Tuning a minibinder against a Microbacteriaceae kinase

The target is a kinase from Microbacteriaceae, or possibly one domain of it: MLVQVCGLPGSGKSTLSSALADALSAPSLRVDAIEAAMWKYGIPRSQSGIAAYSVMHALAVPDLRRGLTVVADAVSGVEAARAGWVSTAEAAGVPLRVVEVVCPDLEEHRRRVEERENDLPGFVLPTWDEVERVRAEYEPRTDERLVVDSTRPLEETVREALDFVRGLS

The starting binder has 73 residues: SENNPTVEEVQAELDELAAMVARIKNPRFRELAQDKLDKLREALAQHQTPEAKRIIAMAVEVLKEFAKSVIKQ

Computed backbone of the complex, before any changes:
């Protein structure tokens, strides 16, 4: 199956994605890592967003077709990005499971963004102002998905996500 | 380095990736990563234009992230 973990920067996507991938014995792909590689080799930030999603889709399909679960960590804030994951799952002939990570405590979300250490060489972490801009551009969505509150203990949120992606909901 | 890696620089990145792939404990993930690595080595042998070297170097960085995600599994 394809598991798409989405949400605003600093919401806890990468923490949940990593724990979920470990529990599923699945590889994880991070759009930020692909963008950092693109920037390193001269693709401007103005062009790397949609291109990085396309690269993630192309990487996921062969692994999904071989029977691997793949966890994909990406903001997916607009319909074009969301539709791309649907198309990727369809092309691979696998189910799509969407897990949206939210941090509803605004002060905690800001703290995470401002205090986050960068674990991706070449990636530039967003400022709080940039995250607020992404929030303003984040389109409403009505698709079936699990919404996870990342202010809850990680062990609880990982269990909830596992039950959801395994079809126990 | 900058936007245009040399063949030697791309080969060094491929060798670093090979060391990471060898550390993958799960045989299924190691085999998949090795297959991807082998294709990147073949691509470099066949395509050495500046653009091809950049594309291969970007693909190596992405495959390193795949390897990191599965090394602990």
């Amino acid at each position: 199956m394809l598991v798409q973990v989405c949400g605003l920067p600093g919401s806890g996507k990468s923490t949940l994605s990593s724990a979920l991938a470990d529990a599923l014995s699945a590889p994880s792909l991070r759009v930020d890592a692909i963008e950092a590689a693109m920037w390193k080799y001269g693709i401007p930030r103005s062009q790397s967003g949609i291109a990085a999603y396309s690269v993630m889709h192309a990487l996921a399909v062969p692994d999904l077709r071989r029977g691997l679960t793949v966890v994909a960590d990406a903001v997916s804030g607009v319909e074009a990005a969301r539709a791309g994951w649907v198309s990727t799952a369809e092309a691979a002939g696998v189910p799509l499971r969407v897990v949206e990570v939210v941090c509803p405590d605004l002060e905690e979300h800001r703290r995470r963004v401002e205090e986050r250490e960068n674990d991706l060489p070449g990636f530039v972490l967003p400022t709080w102002d940039e995250v607020e801009r992404v929030r303003a551009e984040y389109e409403p969505r009505t698709d079936e998905r699990l919404v996870v509150d990342s202010t809850r203990p990680l062990e609880e949120t990982v269990r909830e996500a596992l039950d959801f992606v395994r079809g126990l909901s | 380095s900058e936007n245009n890696p040399t063949v030697e620089e791309v080969q060094a990145e491929l060798d670093e990736l090979a060391a990471m792939v060898a550390r993958i404990k799960n045989p299924r993930f190691r085999e998949l990563a090795q297959d991807k690595l082998d294709k990147l080595r073949e691509a470099l042998a066949q395509h050495q234009t500046p653009e091809a070297k950049r594309i291969i170097a970007m693909a190596v960085e992405v495959l390193k992230e795949f390897a990191k995600s599965v090394i602990k599994q």

Every structure and outcome here comes from computed predictions, and no affinity has been measured.

What happens with N3D, which puts a negative charge on a binder loop residue that only grazes the target's K40, Y41 and G42? Predicted affinity stays about level, and the starting design remains the parent, the best design so far on which each mutant is built. D3 makes no lasting contact, which suggests that this position contributes little.

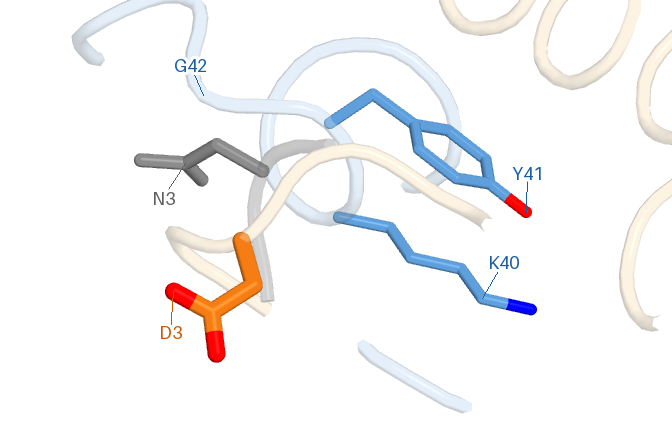
N3D beside target K40, Y41 and G42, with the old side chain gray, the new one orange and target residues blue. These views use one predicted model apiece and draw its polar contacts as dashes; the discussion ignores those that don't recur across predictions.

How does the binder respond to F29N in helix 2, where the phenylalanine rests against the target's S25, P27 and L68? The mutant is a poorer predicted binder and is set aside. It cannot be placed reliably on the target, so its contacts are unknown, but a small polar amide probably cannot replace a ring lying against proline and leucine.

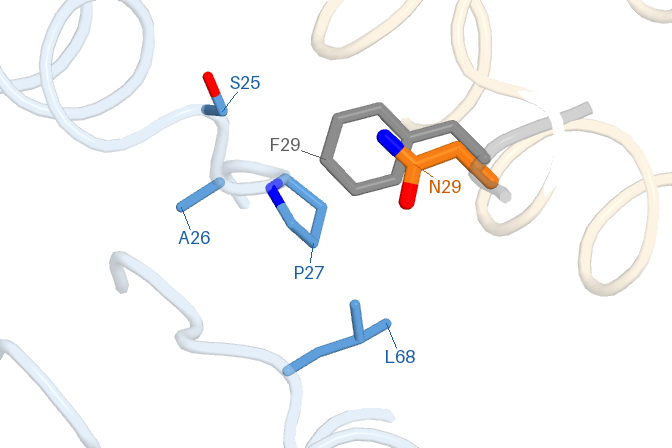
F29N with target S25, A26, P27 and L68.

What about L32A, which trims a helix 2 leucine that touches the target's R66 and L68? Predicted affinity rises, and this mutant becomes the parent. A32 still touches R66, and binder D35 gains a salt bridge to that arginine, while binder E61 loses contact with target A37. The smaller side chain may let the helix settle more comfortably beside R66.

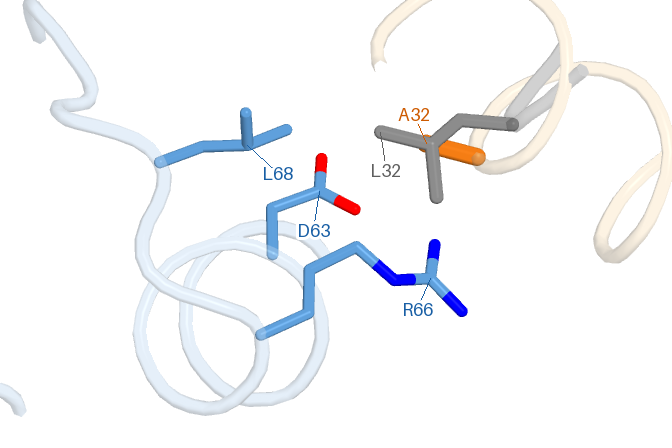
L32A with target D63, R66 and L68.

In helix 3, binder A57 lies against the target's Y41. What does A57W do? The mutant is far inferior by the score, so alanine stays. No dependable bound arrangement emerges, and a plausible explanation is that a space suited to a methyl group cannot hold tryptophan's two rings.

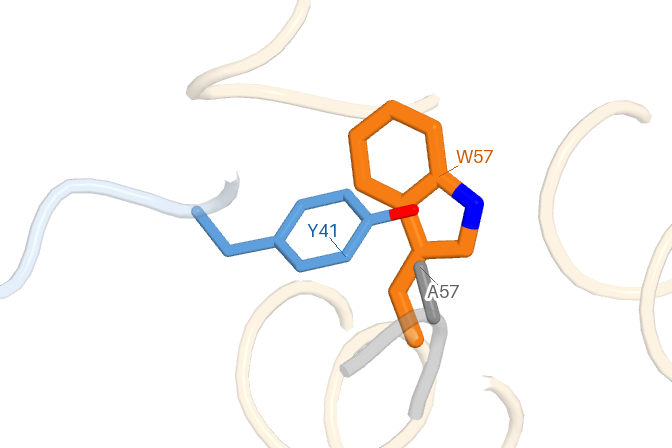
A57W with target Y41.

Does E65H matter, given that this helix 3 glutamate touches the target's A33? Predicted affinity hardly moves, and the parent is kept. H65 touches A33 as well. Elsewhere, binder K36 and E61 pick up contacts with target L59 and A37 respectively, while binder P5 leaves target Y41. A neighbouring alanine offers no charge to pair with, which may make the glutamate dispensable.

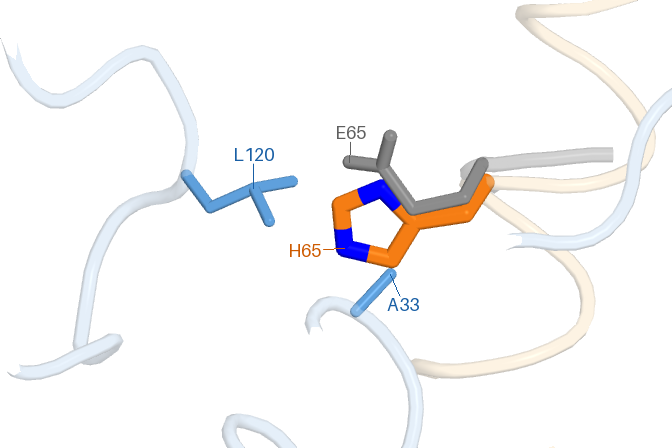
E65H with target A33 and L120.

Binder K36, in helix 2, forms a salt bridge with the target's D63 but also sits near the positive charge of target R66. How does K36W fare? Predicted affinity falls sharply, and the lysine is retained. The mutant has no trustworthy position on the target. Losing the salt bridge and adding bulk probably outweigh any relief from repulsion between like charges.

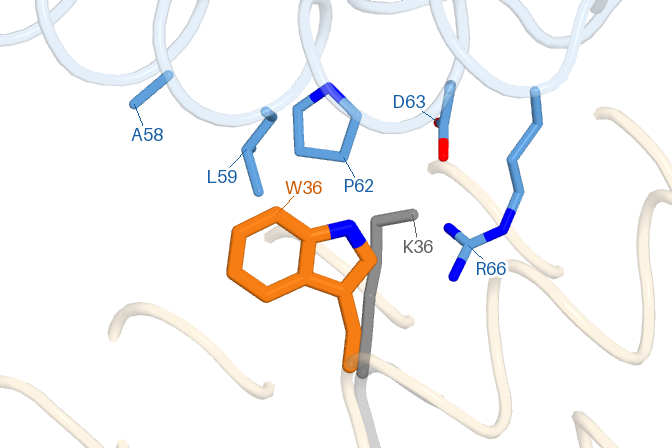
K36W with target A58, L59, P62, D63 and R66.

What if F29Q and S69H are made together? In the parent, F29 covers target S25, P27 and L68, while S69 in helix 3 touches target S28 and hydrogen bonds to its backbone. The double mutant is inferior by the score, and neither mutation is kept. Q29 bonds to the S25 backbone and touches L68, but no longer P27. H69 touches target S18, A21 and S28 and bonds to target D22 instead of the S28 backbone. Other contacts shift too, with binder R28 leaving target L68. The missing ring or the missing backbone bond could explain the result, but this pair cannot separate them.

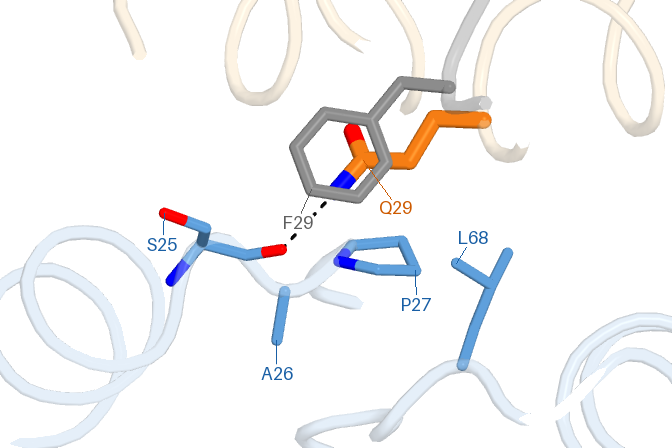
F29Q, one of the paired mutations, with target S25, A26, P27 and L68.

Binder F66, in helix 3, sits against the target's P27 and D63. What comes of adding a hydroxyl group with F66Y? The mutant is a far better predicted binder and takes over as the parent. Y66 keeps both contacts, reaches target L29 and hydrogen bonds to D63. Binder K36 now touches target L59 and bonds to its backbone, and binder E31 forms a salt bridge with target R66, although binder P5 loses target Y41. Tyrosine likely suits this site because it preserves the ring while giving the aspartate a polar partner.

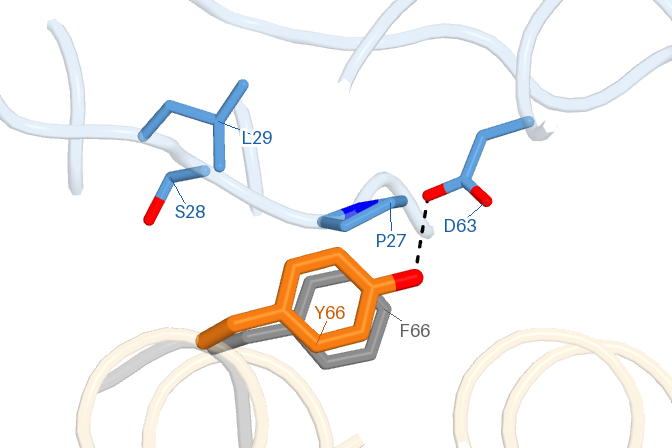
F66Y with target P27, S28, L29 and D63.

With binder K36 now engaging both L59 and D63 on the target, what is the effect of K36M, an uncharged side chain of similar shape? Predicted affinity falls steeply, and the parent stands. M36 merely brushes L59, with neither the salt bridge nor the backbone hydrogen bond, and binder R28 and E31 also lose polar contacts. Since methionine is much slimmer than tryptophan, bulk alone seems unlikely to explain the losses at this position.

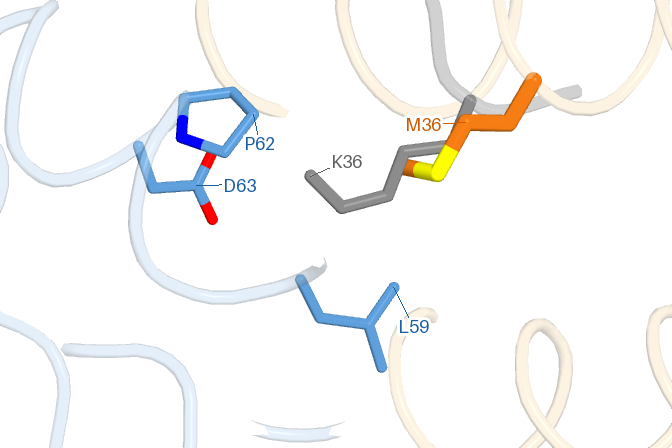
K36M with target L59, P62 and D63.

And K36N, which offers target L59 and D63 a polar amide in place of that lysine? This mutant is a much poorer predicted binder and is dropped. N36 holds no consistent contact with the target. Taken together, the tryptophan, methionine and asparagine mutants suggest that the site needs a positive charge on a chain long enough to reach D63.

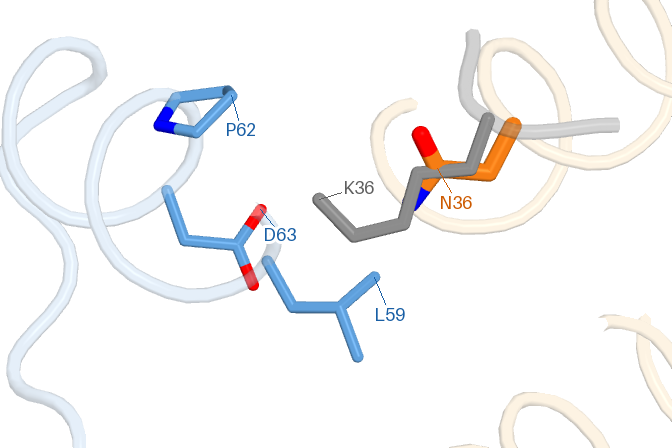
K36N with target L59, P62 and D63.

Back in helix 3, how does E65N compare with the glutamate that leans on target A33? The two are about equal by the score, so the parent is unchanged. N65 keeps the A33 contact, and the rest of the interface holds steady. As with histidine, neither the charge nor the exact shape appears important here.

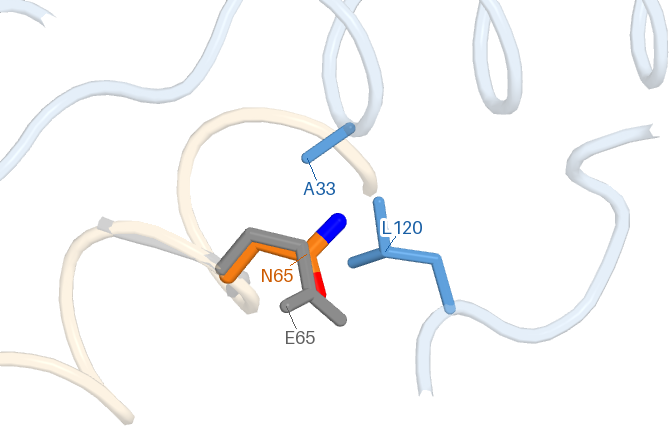
E65N with target A33 and L120.

Binder E31, in helix 2, has a salt bridge to the target's R66. What follows when E31Q removes its charge? Predicted affinity is essentially the same, and the mutation is not carried forward. Q31 only skims R66, while binder A32 comes into contact with it. The bridge may be worth little because water competes for both charges. A salt bridge in a model therefore need not be an important one.

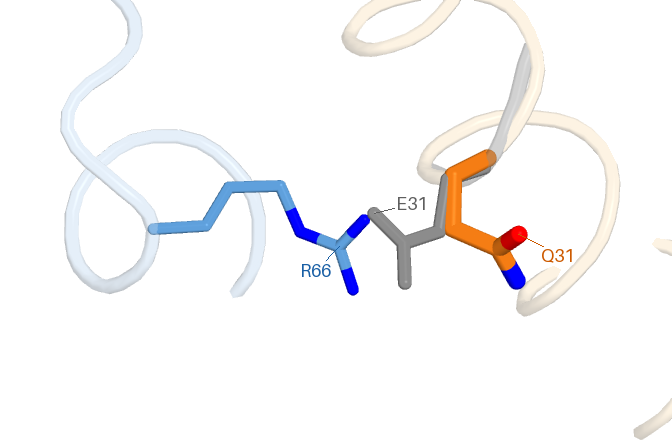
E31Q with target R66.

What does S69M do to a binder whose serine touches target S28 and hydrogen bonds to its backbone? By the score the mutant is greatly inferior, and serine stays. M69 hardly meets S28, and a new contact between binder M58 and target I43 does not compensate. Methionine and the earlier histidine are both larger and both lose the backbone bond, so a small hydroxyl side chain probably fits best.

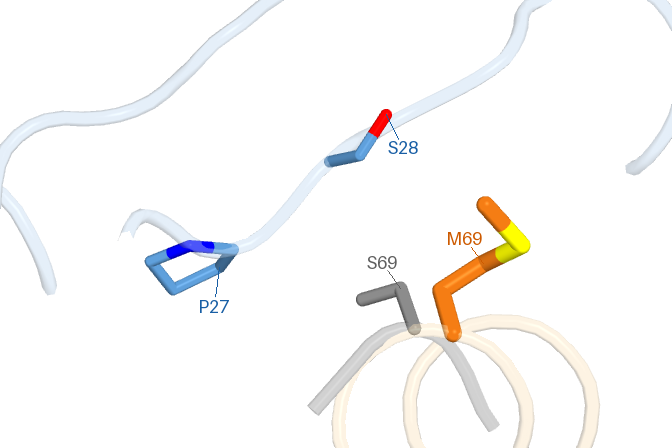
S69M with target P27 and S28.

In the current parent, A32 makes only glancing contact with target D63, R66 and L68. Where does A32I lead? Predicted affinity falls, leaving alanine in place. I32 does press against R66 and L68, but binder R28 and K36 lose their hydrogen bonds to the backbones of target G67 and L59. Binder E31 loses its salt bridge, and K36 ends up near the like charge of R66. With leucine also ranking below alanine, bulk here seems to disturb the neighbouring contacts.

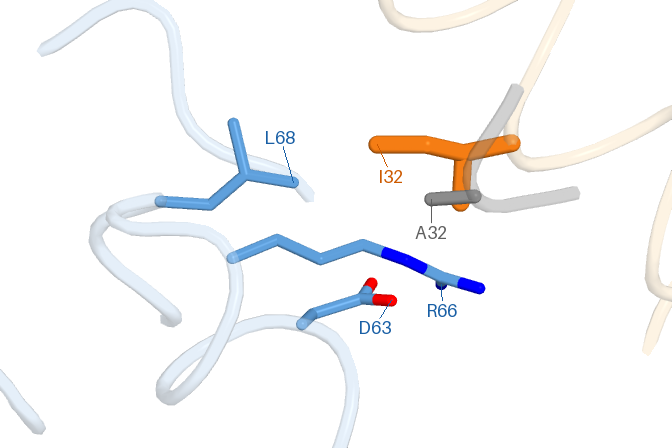
A32I with target D63, R66 and L68.

How do A59L and E65H behave together in helix 3, where A59 has no regular target contact and E65 touches target A33? The double mutant is superior by the score and becomes the parent. Binder L59 reaches target V55, H65 stays on A33, and binder L63 gains a contact with the target's own L59. Added hydrophobic packing is a plausible cause, since E65H alone made little difference in an earlier parent, but A59L is not tested by itself and the gain belongs to the pair.

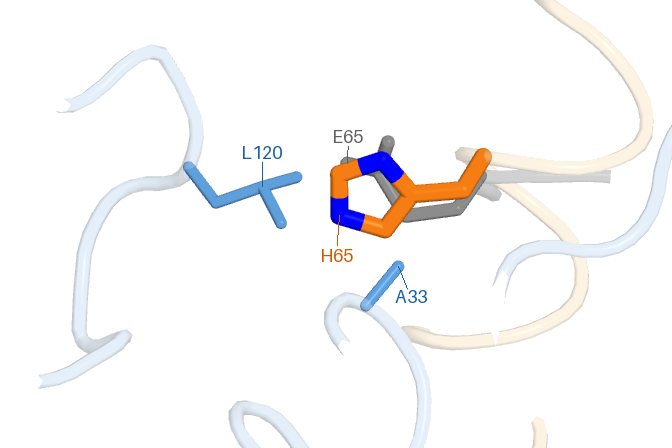
E65H, one of the paired mutations, with target A33 and L120.

Near the binder's N terminus, the loop residue E2 lies against target K40 and Y41. Does E2P change anything? The mutant is neither a better nor a poorer predicted binder to any clear degree, and the parent is retained. P2 touches the same residues, suggesting that this contact depends little on the glutamate's charge.

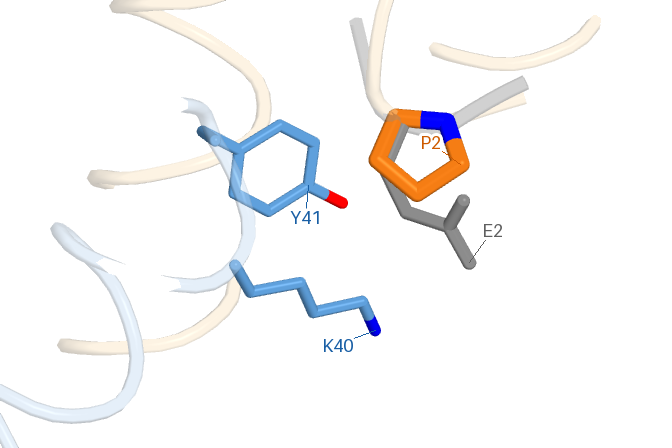
E2P with target K40 and Y41.

The best design overall carries L32A, A59L, E65H and F66Y, and is a far better predicted binder than the start, with a confidently modelled interface: SENNPTVEEVQAELDELAAMVARIKNPRFREAAQDKLDKLREALAQHQTPEAKRIIAMLVEVLKHYAKSVIKQ

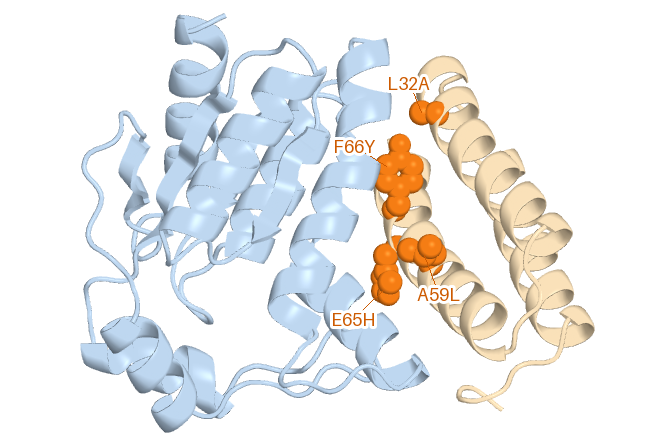
The whole final complex, with the target pale blue, the binder pale orange and side chains that differ from the start as orange spheres.

Against this target, the predictions favor a binder that meets target D63 with both a long, positive lysine at position 36 and a tyrosine at 66. They also favor an aromatic ring at binder position 29, over target P27 and L68, and a small serine at 69 to bond with the backbone of target S28. Along helix 3, the binder's hydrophobic M58, L59, V62 and L63 cover a patch that includes target I34, M38, V55 and L59, although their separate contributions are untested.

Binder positions 32 and 57 fare best as alanine, while 2, 3, 31 and 65 tolerate the replacements tried. The changes to avoid, according to the predictions, are adding bulk at 32, 57 or 69, trading the ring at 29 for a polar amide, and removing the positive charge at 36.